Side-chain swaps in a minibinder

The target is a pyridoxamine 5'-phosphate oxidase N-terminal domain-containing protein from a Chloroflexota bacterium.

Target sequence: MATRDDRIEEFLSARRHAIVGTNPIDGPPQLSPVWYLWEEGRLYLSVNVDTAKYRNLQRDPRITVCIDGCYPDMRSVIITGMATLVGADNPLQAEMRRRLLGRYYDSEEGVRRHLERTPDSPKMALVVVRPEKIIRQGFE

Starting binder: SKELKERNEALLKLIEKLLQQLKEKIAARRRANGGGEDDEEQDEDDQKLSNAEDMLADARSLADYGVDISQHYHEMSQMV

Predicted starting complex, target first:
């Protein structure tokens, strides 16, 4: 019998988009779809430093992430928490990005081609989300 | 760098002290309120403690990678 935590872990392990909400100075909220890695209670995102979401998180690390099952899957997980930004000068950034990309490609070759198109330095940063609240809907 | 590592070590000690202060503050509130009469207040305190413990664990992990944890210290100070 799967526990409630096991069902959330299974849901998050699938290839889904996360909708990331960040806080501009003057609303409305800024939303963007991203790929993600959920591992050991943390959500990892890879973002370009030239984006609004990166600038918003530099100023205000509060983040909300919605991961939806997409109709007809009626499940969703909403994570609110705090973001830590890790630049390409730290090896954690490249390490976690490679693992994140590996969840969305069927082969190491696909990951390699992605990294060639979009190198880690100088434009990529890792966002480490520490959840403070997790809301789930549609899980029986 | 050696300077960042030493700063992170000092920050971890400060975070640990703040966590202990938070624990003492909540314990004192619970003694004053007679324990369990306000279940909603106790649930909020438990969640706050859980978040604070997780924050310290996160700070330790990130410090091991050489990531600046000044943000974690600021967050913990706001919780106390």
């Amino acid at each position: 019998m799967a526990t409630r935590d096991d069902r959330i872990e299974e849901f998050l392990s699938a290839r889904r988009h996360a909708i990331v909400g960040t806080n501009p100075i003057d609303g409305p909220p800024q939303l963007s779809p991203v790929w993600y890695l959920w591992e050991e209670g943390r959500l990892y995102l890879s973002v370009n430093v030239d984006t609004a979401k990166y600038r918003n998180l530099q100023r205000d690390p509060r983040i909300t992430v919605c991961i939806d099952g997409c109709y007809p899957d009626m499940r969703s997980v909403i994570i609110t928490g705090m973001a830590t930004l890790v630049g390409a000068d730290n090896p954690l950034q490249a390490e976690m990005r490679r693992r994140l990309l590996g969840r969305y490609y069927d082969s190491e070759e696909g990951v390699r081609r992605h990294l060639e198109r979009t190198p880690d330095s100088p434009k990529m940063a890792l966002v480490v989300v520490r959840p403070e609240k997790i809301i789930r809907q549609g899980f029986e | 760098s050696k300077e960042l590592k030493e700063r992170n070590e000092a920050l971890l000690k400060l975070i640990e002290k703040l966590l202990q202060q938070l624990k003492e503050k909540i314990a004192a509130r619970r003694r004053a309120n007679g324990g369990g009469e306000d279940d909603e207040e106790q649930d909020e305190d438990d969640q706050k403690l859980s978040n604070a413990e997780d924050m310290l664990a996160d700070a330790r992990s990130l410090a091991d990678y050489g990531v600046d944890i000044s943000q974690h210290y600021h967050e913990m100070s706001q919780m106390v």

All structures and outcomes here are computed predictions, untested by experiment.

Q: How does the binder mutant N51R+D58E+Q71A compare with the starting design?

A: It is predicted to bind far worse, with no reliable placement on the target. In the starting design's second helix, N51 meets target E132 and D58 forms salt bridges with target R42 and R130. Q71, in the third helix, lies against target P61 and hydrogen-bonds to the target's A83 backbone, which an alanine side chain cannot do. The starting binder remains the working design.

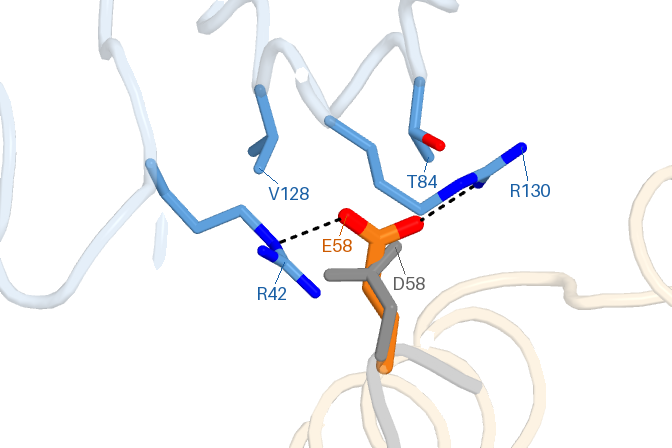
D58E near target R42 and R130, with the old side chain gray, the new one orange and target residues blue. Dashes in these pictures mark polar contacts in a single prediction; the text goes by what most predictions agree on, which may be fewer bonds.

Q: What about N51S+Y65I+E75W?

A: These swaps are expected to reduce affinity sharply and leave the pose uncertain. Y65 normally rests against target L92, while E75 touches target M82 and pairs with target R130. Tryptophan adds bulk and cannot form that salt bridge, though any of the swaps could contribute.

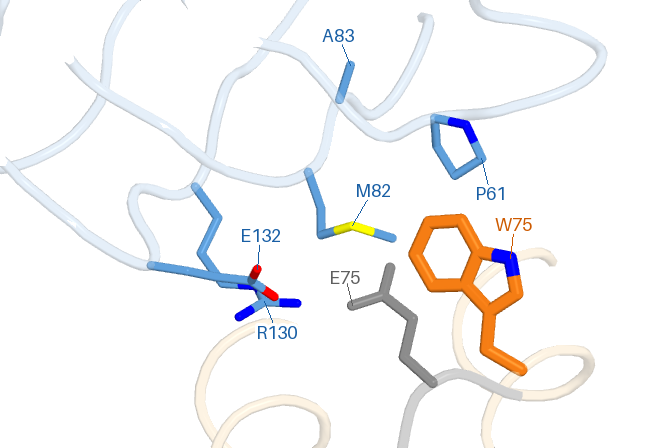
E75W beside target M82, R130 and E132.

Q: How does N51E+M55I+E75T fare?

A: It comes out far behind in the prediction, without a dependable pose. Threonine removes E75's charge pairing with target R130, which M55 also touches, and E51 would put a negative charge near target E132. Both are plausible costs.

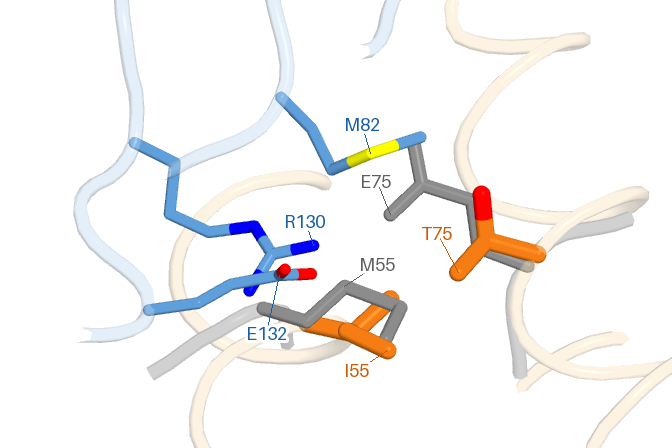
E75T and M55I with target M82, R130 and E132.

Q: What does Y65L+Q71F do?

A: The pair is computed to be unfavorable, and its position on the target is unclear. Leucine offers target L92 less surface than tyrosine does, and phenylalanine cannot reproduce Q71's hydrogen bond to the target backbone. Either may matter.

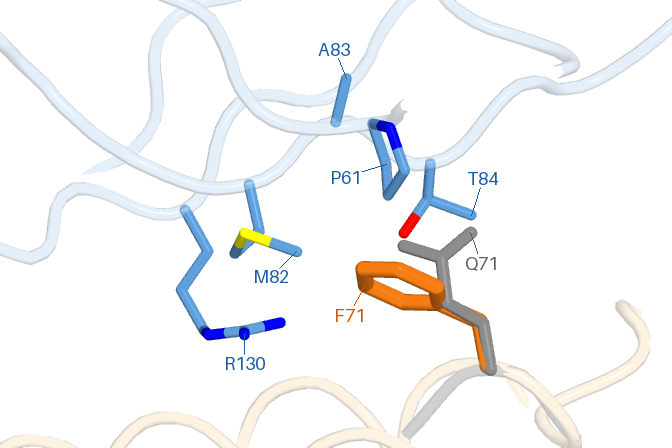
Q71F near target P61, M82 and A83.

Q: And D58E+H72Y?

A: Binding is predicted to be much worse, with no trustworthy pose. H72 only grazes target T84 and R130, and tyrosine may crowd them. D58E keeps its charge but appears in another losing mutant, suggesting that side-chain length matters between the target's arginines.

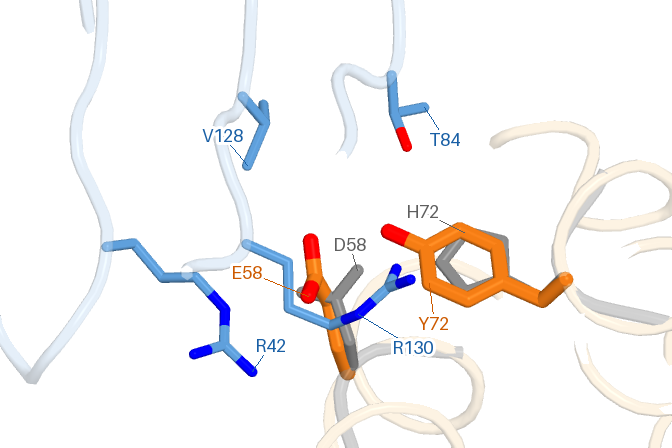
D58E and H72Y with target R42, T84 and R130.

Q: What follows from Q47R+Y65F+G66F?

A: This mutant comes out behind in the prediction and has no settled placement. Q47 and G66 only brush target E132 and N90, respectively. Y65F keeps the ring but loses its hydroxyl, while G66F may strain the binder's loop, since glycine allows backbone angles that other residues resist.

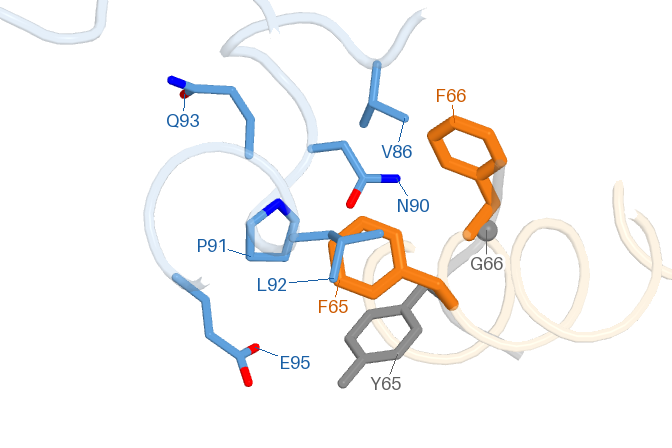
Y65F and G66F near target N90, L92 and E95.

Q: How does D38K+A57K compare?

A: It is expected to enhance affinity and becomes the working design. Neither position, 38 in a loop or 57 in the second helix, keeps contact with the target before or after. The lysines make an acidic binder less negative, but the contacts do not explain the gain.

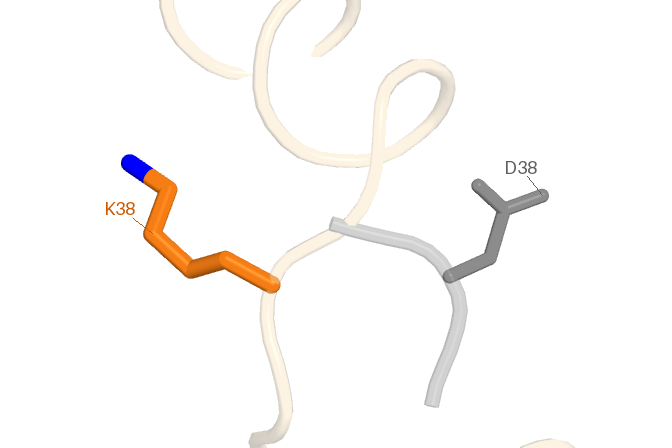
D38K, with no target residue near enough to draw.

Q: What happens with Q47R+D58R?

A: It is computed to be strongly unfavorable, with no reliable pose. Q47 has little contact to lose. D58R, however, puts a positive charge where aspartate paired with target R42 and R130, so repulsion is a likely contributor.

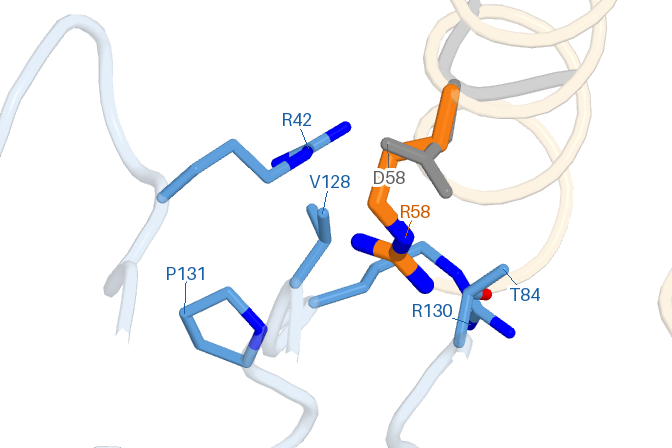
D58R near target R42 and R130.

Q: Where does M55D+Y65L+H72A land?

A: It falls far behind in the prediction, and its pose is uncertain. In the working design, M55 lies along target R130, Y65 against target L92 and H72 against target T84. Every replacement is smaller, so lost packing may be the shared cost.

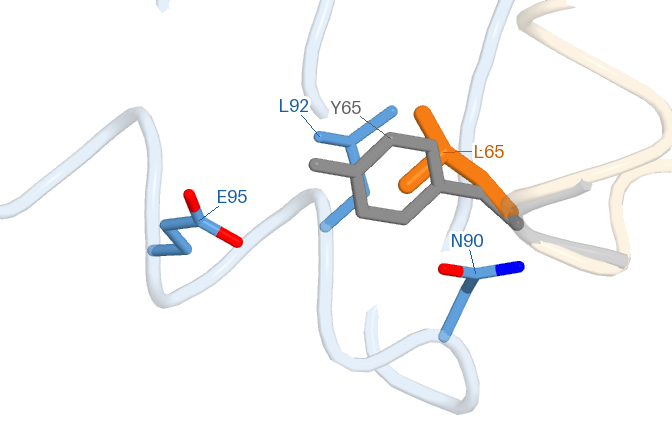
Y65L beside target N90, L92 and E95.

Q: What is the effect of M55G+L62N+V67R?

A: A large drop in affinity is expected, and no convincing pose emerges. M55, L62 and the loop residue V67 supply nonpolar surface to target R130, T84 and V86, respectively. Glycine, asparagine and arginine probably suit these strand residues poorly, though their separate effects are unknown.

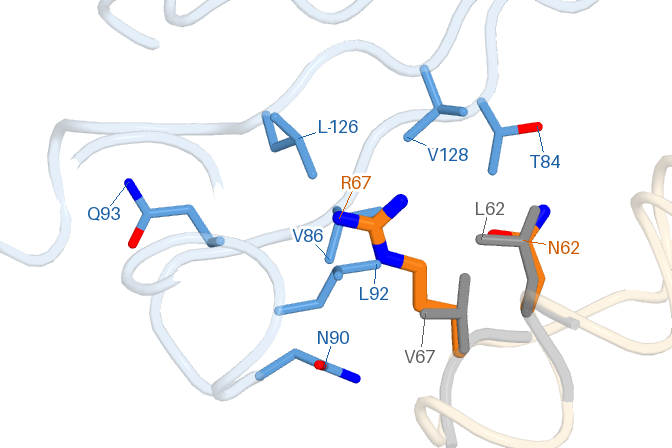
V67R and L62N near target T84, V86 and V128.

Q: How about Y65I+Q71I+E75M?

A: The mutant is predicted to bind far worse. I65 keeps a backbone hydrogen bond to target N90 but loses target L92. I71 still touches target P61 without bonding to A83, and M75 meets target P61 and M82 without pairing with R130. Elsewhere, the salt bridges from D54 to target R42 and from D58 to target R130 vanish. New hydrogen bonds from binder N51, S61 and G66 apparently cannot compensate.

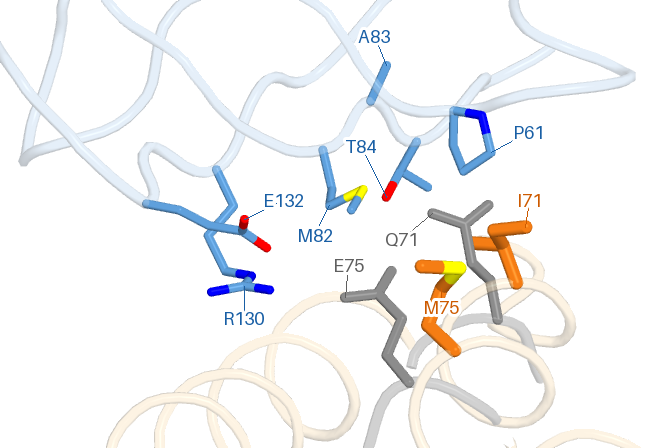
Q71I and E75M with target P61, M82, A83 and R130.

Q: What does D54G+M55I+L62F bring?

A: It comes out ahead in the prediction and is the new working design. F62 keeps leucine's contact with target T84 and also reaches target V128, suggesting that a larger nonpolar group fits here. I55 still lies against target R130, and H72 gains a hydrogen bond to target T84. G54 gives up its salt bridge and backbone hydrogen bond to target R42, so these appear dispensable in this combination.

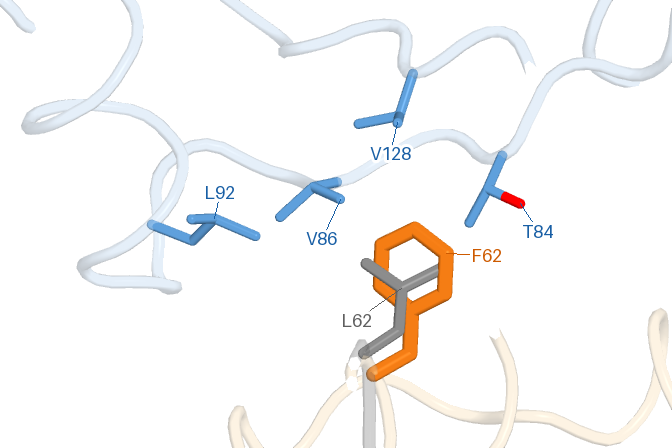
L62F among target T84, V86, L92 and V128.

Q: And L18M+S61M+H74G?

A: The set is computed to be favorable and is carried forward. Binder positions 18 and 74 have no lasting target contact either way, while M61 now brushes target L92. F62 extends to target V86, and Y65 gains a hydrogen bond to target E95. A closer fit around this patch may explain the gain, but no single swap can be credited.

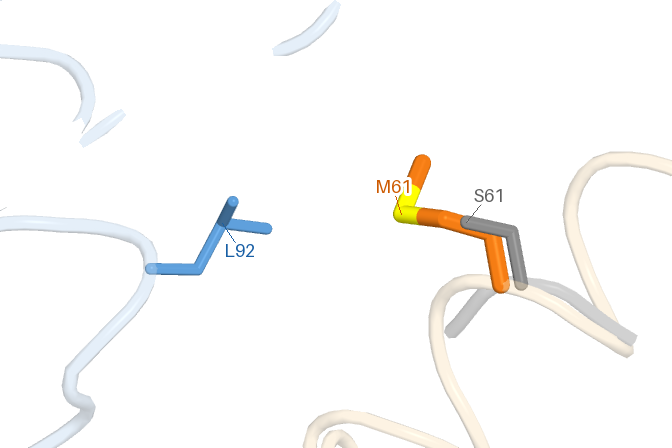
S61M beside target L92.

Q: How does G66M+V67I+S70T perform?

A: It is expected to reduce affinity greatly, leaving no dependable pose. G66 sits lightly by target N90 and V67 against target V86, whereas S70 has no regular contact. Added bulk may distort the loop between the binder's second and third helices.

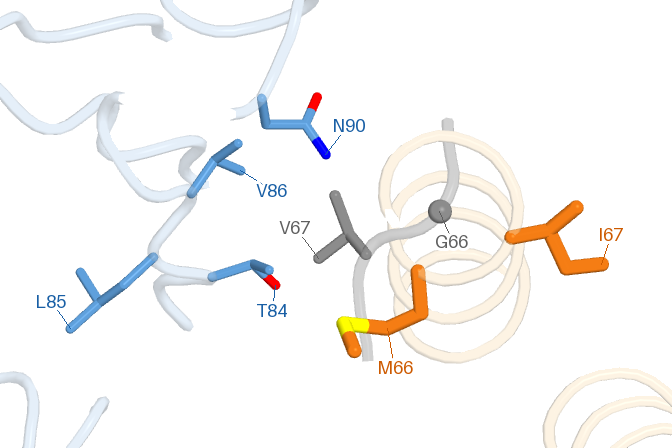
V67I and G66M near target V86 and N90.

Q: What about G66M+V67I alone?

A: Predicted binding is again far worse and the pose unresolved. S70T is therefore not needed for the loss: changing the loop beside target V86 and N90 is enough.

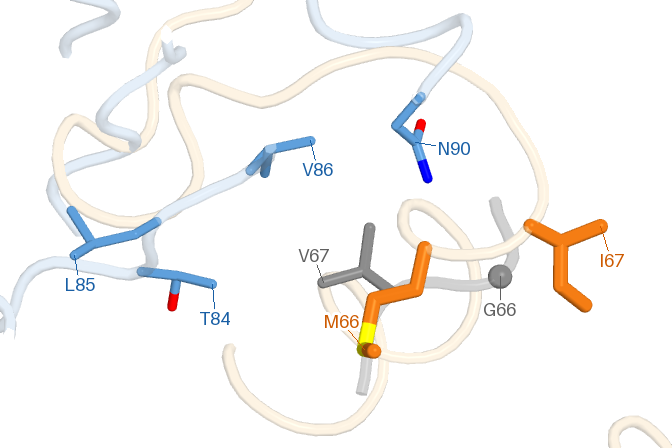
V67I and G66M with target T84, L85, V86 and N90.

Q: What comes of L14E+K48R+V67I?

A: Predicted affinity is about unchanged, and the working design stays. Positions 14 and 48 make no consistent target contact. I67 keeps target V86 and adds target N90, while F62 loses V86. Since isoleucine is tolerated here, G66M is the likelier cause of the loop mutants' losses.

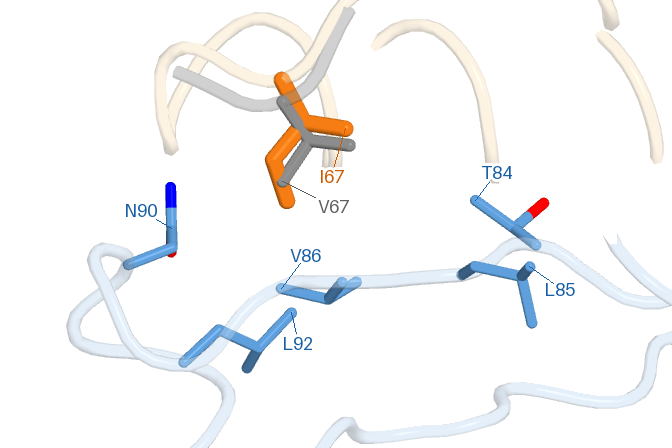
V67I near target V86, N90 and L92.

The best design combines D38K+A57K, D54G+M55I+L62F and L18M+S61M+H74G. It is predicted to bind far better than the starting binder, with a confidently modelled interface.

Final binder: SKELKERNEALLKLIEKMLQQLKEKIAARRRANGGGEKDEEQDEDDQKLSNAEGILKDARMFADYGVDISQHYGEMSQMV

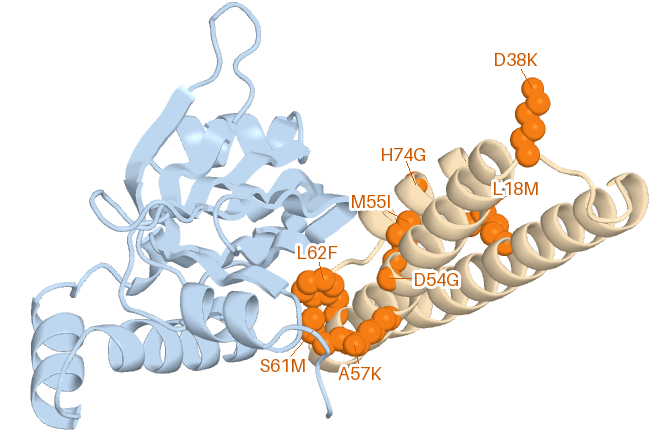
The final complex, with the target pale blue, the binder pale orange and side chains that differ from the start as orange spheres.

Because swaps came in groups, preferences at single positions are inferences. The predictions favor a large nonpolar side chain at binder position 62, where phenylalanine covers target T84, V86, L92 and V128. Beside it they favor valine or isoleucine at 67, and tyrosine at 65, which touches target L92 and hydrogen-bonds to target N90 and E95.

On the polar side, they favor a short acid at 58 for target R42 and R130, and glutamate at 75 for target R130, despite the nearby target E132. Q71 bonds to the target's A83 backbone, H72 bonds to target T84, and N51 rests against target E132. The predictions argue against lengthening or reversing the charge of D58, replacing Q71 or E75 with nonpolar residues, making 62 and 67 polar, and putting bulk in place of G66.